The target is a bacterial anti-sigma factor antagonist.

Target sequence: MFIKKELSKEQVLLKISLPLDGETAVTFQEYLDELLAGPHKIITFDLTEVKAINSSSLGKILLFRQKLIDQVRTFQIRGCSDQLYSVFKLILFDRIIDIKKERTITI

Starting minibinder sequence: SRLEELERLKEEYEEKILETYPEMVAKMLRVRRRGEREGMPEEEVEEEAEEIASRHDAKLERNVRRYAEIEKEIAELEAAQ

Backbone model:
């Protein structure tokens, strides 16, 4: 499941509860396109419940981030399992993406 | 020294790993732009994106393994000092 939640006028959170793979790829891209067209300056993904991400989905995230940078907008990951975070560190993804395991606190 | 050699190799493999990401992004951007121009179904775009990712996986996987081996050896040498 993908759940979009406005945290403020400037920040939106996308919580992802499905594997990011070929079966979810089209739906994931639809949410990315909607966020790119949206007004929020800060886009945060919560991946706490994501068990697996395939390589093409990692590429989607990187392209999404590049498009946000071109729009002077920010992308970050807040919420990530120990297992997924270890994968990100192993492939140096955490050097490219601002990633923290703790979730963004919502009021 | 061996530690100095390993630090240089670590930097070399860090660069190899990090360089794969801009390359993959550029290819994926080109597929998306072509899909827009030609009115490609989204499923076809995703299939081409998966092919791009698959071609980069082998290169990434090899470099990541070498990087991890280098990090492990550095840690062992530092613990022995």

Every structure and outcome here is a computational prediction, not a laboratory measurement.

## Design 1: A53K

The starting sequence is the first incumbent. A53K replaces a helix 2 alanine that rests against target S55 and S56. In simulations, the variant binds far less favorably than the incumbent. No reliable pose emerges, plausibly because a long, charged lysine fits poorly where a methyl group sits.

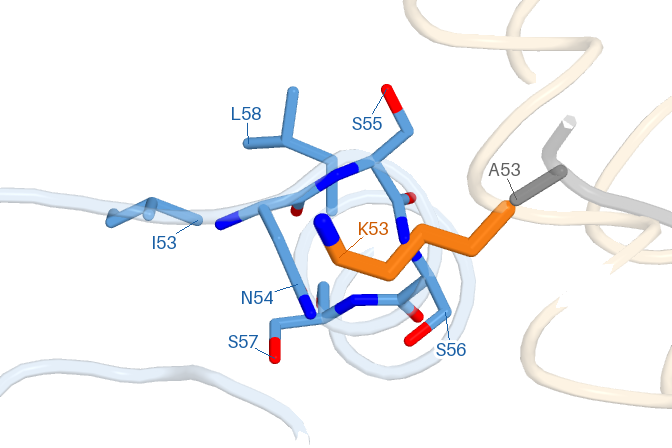
A53K laid onto the earlier pose near target S55 and S56, with the old side chain gray, the new one orange and target residues blue. Only one of the repeated predictions is pictured each time, with dashes for its possible hydrogen bonds; the description keeps to bonds found in a majority of the models.

## Design 2: R32L, E46D

Binder R32, in helix 1, touches target Q29 and L63, while E46, in helix 2, touches target A25 and forms a salt bridge with target K60. With R32L and E46D, the binder is predicted to be much weaker than the incumbent. Its placement is uncertain. The shorter aspartate may struggle to reach K60, but either substitution could be responsible.

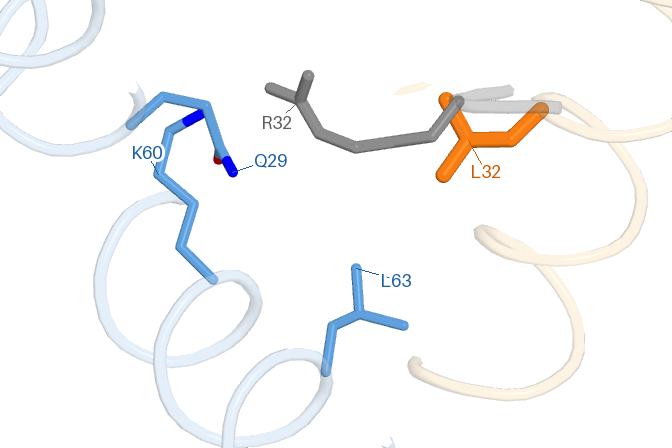
R32L beside target Q29, K60 and L63.

## Design 3: E42P

E42P replaces a glutamate that lies against target V26. The modeled complex suggests tighter binding, and this design becomes the incumbent. Proline keeps the V26 contact and binder E46 gains one, while binder R32 leaves target L63. Proline often suits the start of a helix and may steady this end of helix 2.

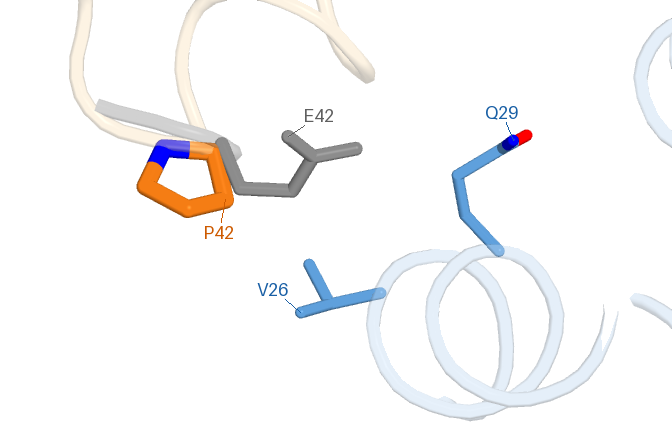
E42P beside target V26 and Q29.

## Design 4: Y21H

Binder Y21, in helix 1, meets target L62 and I96 and hydrogen-bonds to the backbone of target I91. For Y21H, the prediction is a large impairment relative to the incumbent. Histidine retains these interactions and also packs against I91, so the contacts do not explain the loss.

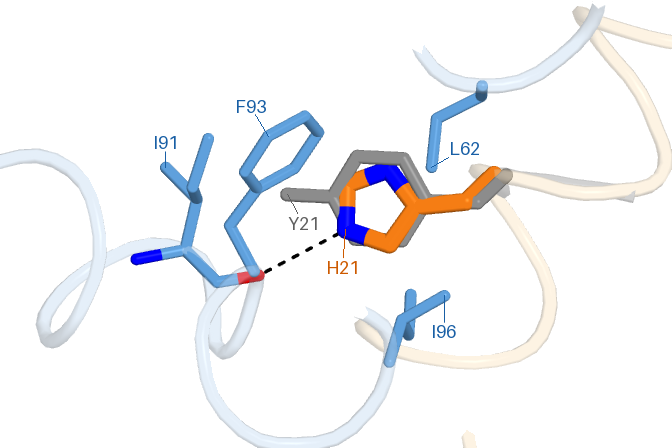
Y21H among target L62, I91, F93 and I96.

## Design 5: V25S, E43F, E46T, V64M

V25S alters a contact with target L62 and L63, and V64M one with target L90 and I91. E43F replaces a residue grazing target V26, and E46T the partner of target K60. The simulated variant binds far less favorably than the incumbent. It has no dependable pose. Losing both a nonpolar contact and a salt bridge is a plausible cause, although the effects cannot be separated.

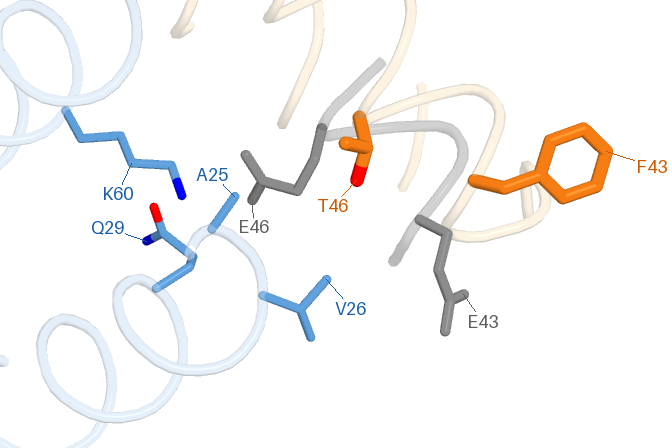
E46T and E43F laid onto the earlier pose near target A25, V26 and K60.

## Design 6: Y21H, E46D

Y21H changes the ring lying against target L62 and I96, and E46D shortens the acid paired with target K60. This binder is expected to be much weaker than the incumbent. It cannot be placed with confidence. Since Y21H is already costly alone, the result says little about aspartate.

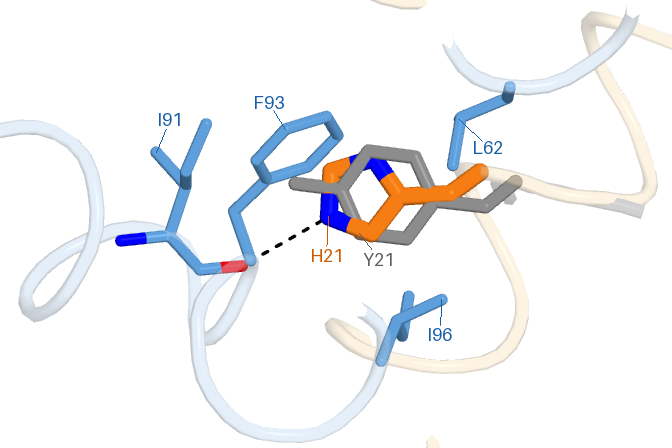
Y21H near target L62, I91 and I96.

## Design 7: E46A

E46A trims the glutamate that touches target A25 and V26 and pairs with target K60. The model suggests much looser binding than the incumbent's. Alanine only brushes A25 and V26, and the salt bridge disappears. Gains elsewhere, including a bridge from binder R32 to target D33, do not compensate. Glutamate's charge and reach probably both matter.

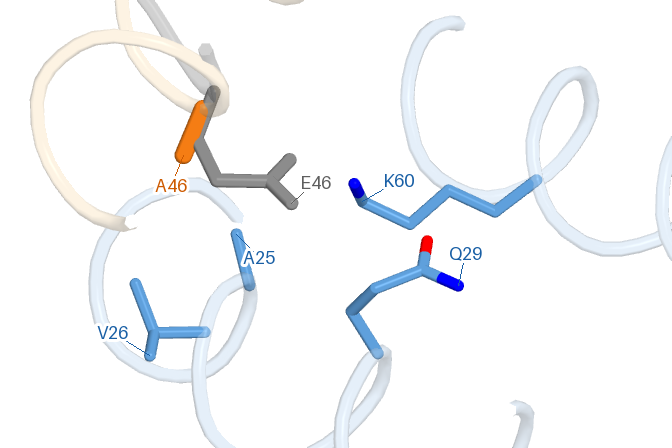
E46A beside target A25, V26 and K60.

## Design 8: E46R

E46R reverses the charge facing target K60. The computed outcome is a large impairment against the incumbent. Arginine scarcely reaches target V26, binder P42 loses its contact there, and binder R32 no longer packs against target Q29. As with alanine, the missing salt bridge is a likely cause, perhaps compounded here by repulsion.

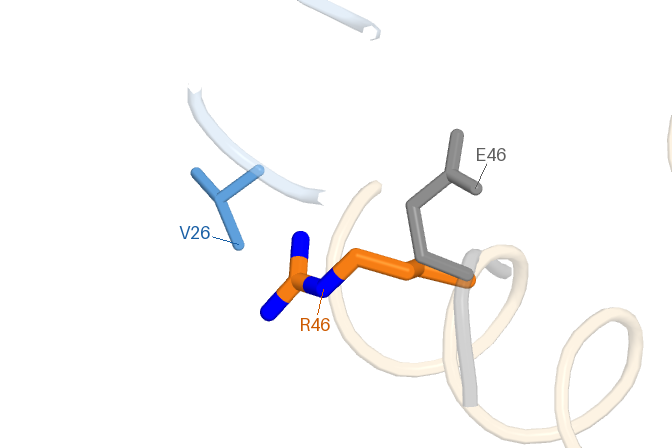
E46R near target V26, with the old binder laid onto the new pose.

## Design 9: Y21F, E46D, L60V, Y67F

Y21F changes the hydrogen-bond donor to target I91, and E46D the partner of target K60. L60V and Y67F replace residues that graze target I91 and R95, respectively. In simulations, binding is far less favorable than the incumbent's. No convincing pose is found. Each substitution looks conservative, but deleting a hydroxyl and shortening an acid may disrupt polar interactions that depend on exact distances.

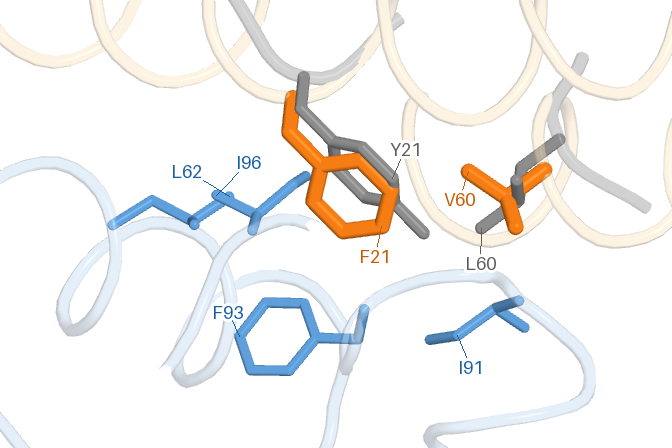
Y21F and L60V laid onto the earlier pose near target L62, I91 and I96.

## Design 10: M28D, L29V, R32Q, A53W

M28D, L29V and R32Q change helix 1 residues touching target G59, L63 and Q29, respectively, while A53W enlarges the residue against target S55 and S56. The result is a much weaker predicted binder than the incumbent. Binder V29 keeps its contact and W53 extends to G59, but D28 and Q32 make no lasting contact. A poorer grip by helix 1 may contribute, as may tryptophan's bulk.

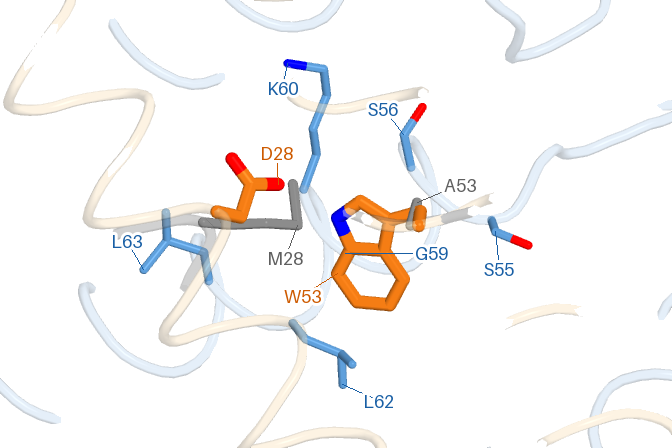
A53W and M28D near target S55, S56, G59 and K60.

## Design 11: Y21N, M28E, E43K, Y67D

Y21N replaces the ring on target L62 and I96, and M28E the methionine on target G59. E43K and Y67D alter glancing contacts with target V26 and R95. The modeled complex indicates much looser binding than the incumbent's. Binder E28 gains a salt bridge to target K60, but N21 lacks the hydrogen bond to target I91, and binder L18 and V64 lose some packing. Those losses may outweigh the new charge pair.

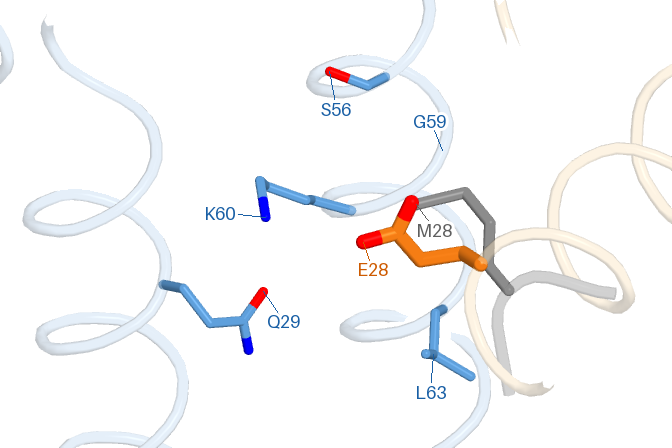
M28E beside target G59, K60 and L63.

## Design 12: E46F

E46F puts an aromatic ring in place of the acid contacting target A25, V26 and K60. A large impairment relative to the incumbent is predicted. The pose is unresolved, but the result agrees with E46A and E46R: nonpolar bulk apparently cannot replace the salt bridge.

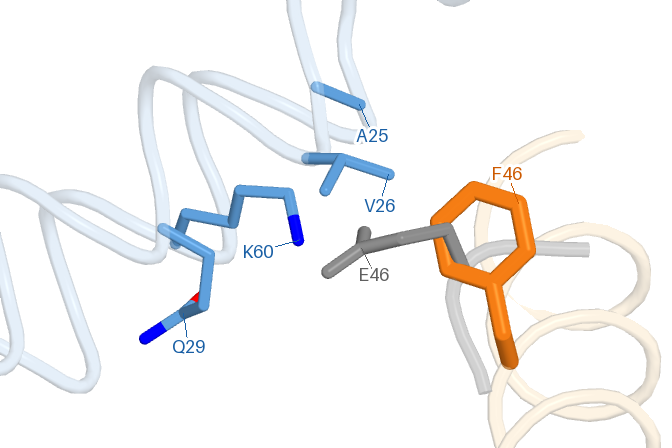
E46F beside target A25, V26 and K60.

## Design 13: Y21N, L29G, R32E, E47A

Y21N, L29G and R32E change residues engaging target L62, I91 and I96, target L63, and target Q29, respectively. E47A lies outside the interface. In simulations, this variant binds far less favorably than the incumbent. Binder E32 pairs with target K67 but sits near the like-charged target D33. Binder N21 keeps only L62, and G29 hardly meets L63. Reduced packing is a likely cause, and glycine may also destabilize the helix.

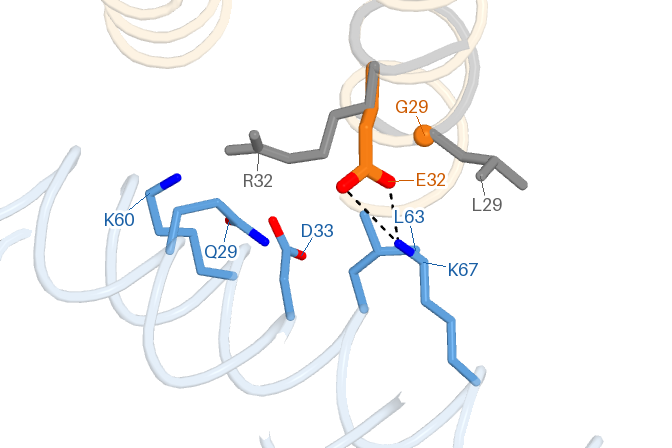
R32E and L29G near target D33, L63 and K67.

## Design 14: M28F, A49E

Binder M28 rests on target G59, and binder A49 just reaches target S56. With M28F and A49E, the binder is predicted to be stronger than the incumbent, which it replaces. F28 spreads across target S56, G59 and K60, while E49 adds a salt bridge to K60. Glycine's lack of a side chain probably leaves room for the flat ring. Either substitution, or both, may supply the gain.

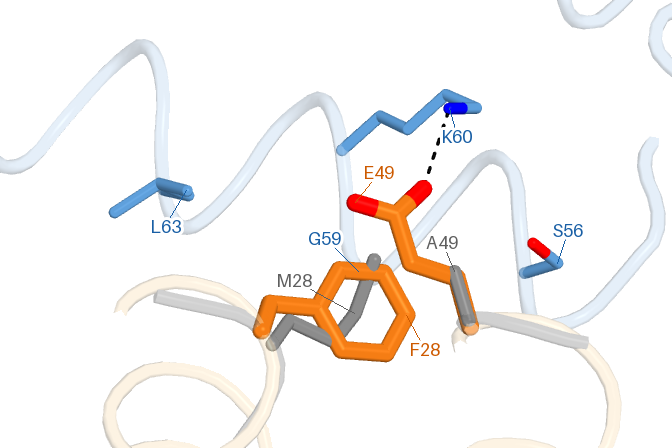
M28F and A49E near target S56, G59 and K60.

## Design 15: M40L, D57E

M40L changes a loop residue with no persistent target contact, and D57E lengthens an acid hydrogen-bonded to target S55. The model suggests essentially unchanged binding, so the incumbent stays. Glutamate keeps the bond and adds packing against S55, which suggests that either acid serves here.

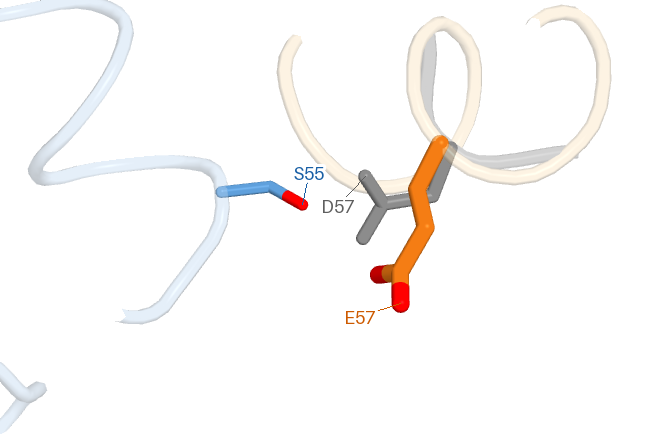
D57E beside target S55.

## Design 16: Y21H, P22A, V25A, Y67L

Y21H changes the ring now contacting target L62, I91, F93 and I96, and P22A a residue outside the interface. V25A shrinks the side chain on target L62 and L63. Y67L replaces a tyrosine that now touches target L92 and hydrogen-bonds to target R95. The prediction is an improvement, and this design becomes the incumbent.

Binder H21 keeps the backbone hydrogen bond to I91 but leaves I96. Binder A25 retains only L62, L67 disengages, and F28 gains target L63. The smaller alanine may make room for F28, and removing a proline may regularize helix 1, although neither idea is tested alone. Y21H is costly in design 4, so its effect apparently depends on, or is outweighed by, the other substitutions.

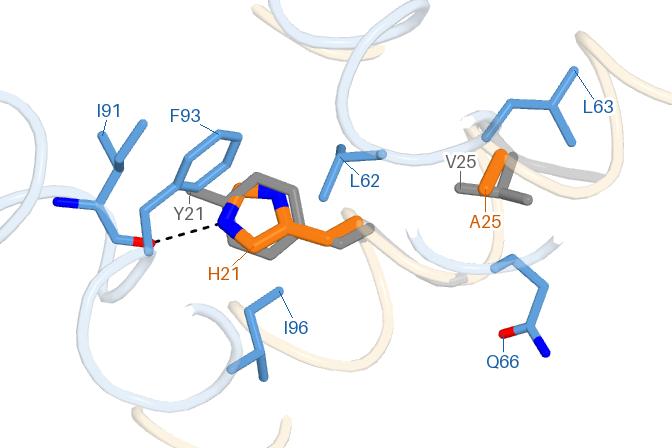
Y21H and V25A near target L62, L63, I91 and F93.

## Design 17: L60M

L60M replaces a helix 2 leucine that now lies against target I91. The simulated variant binds about as favorably as the incumbent, which is retained. Methionine makes the same contact, as might be expected of a similarly sized nonpolar side chain.

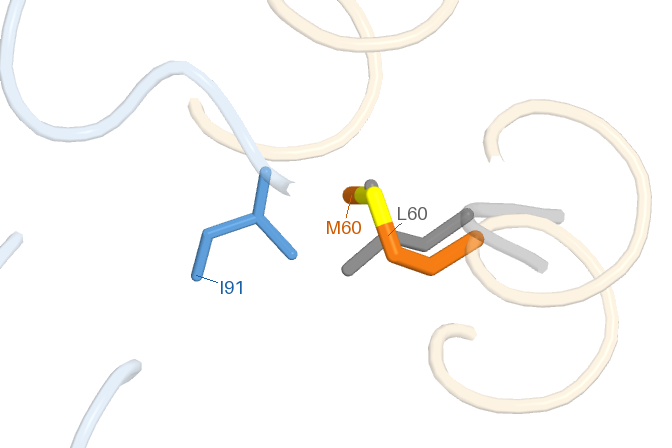
L60M beside target I91.

## What the target wants

The best overall is design 16, predicted to bind far better than the start, with a confidently modeled interface. It carries Y21H, P22A, V25A, M28F, E42P, A49E and Y67L.

Final sequence: SRLEELERLKEEYEEKILETHAEMAAKFLRVRRRGEREGMPPEEVEEEEEEIASRHDAKLERNVRRLAEIEKEIAELEAAQ

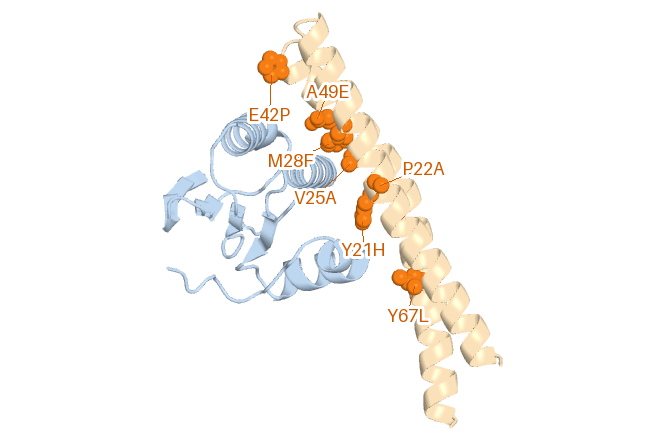
The final complex, with the target pale blue, the binder pale orange and side chains that differ from the start as orange spheres.

The predictions favor a largely nonpolar face on helix 1. Binder I17 and L18 cover target L92, while binder A25, F28 and L29 together cover target G59, L62 and L63. Binder position 21 appears to need a ring that can hydrogen-bond to the backbone of target I91: tyrosine, or histidine in the setting of design 16. On helix 2, leucine or methionine at 60 and valine at 64 extend the nonpolar surface to target I91 and L90.

Among polar contacts, the clearest predicted preference is for binder E46 opposite target K60, joined in the best design by E49. The models also favor proline at binder position 42, accept either acid at 57 against target S55, and retain the untested pairing of binder E14 with target R95.

They disfavor replacing binder E46 or putting lysine at the closely packed A53. Designs that remove the ring at position 21 also fare poorly, even when they gain a salt bridge elsewhere.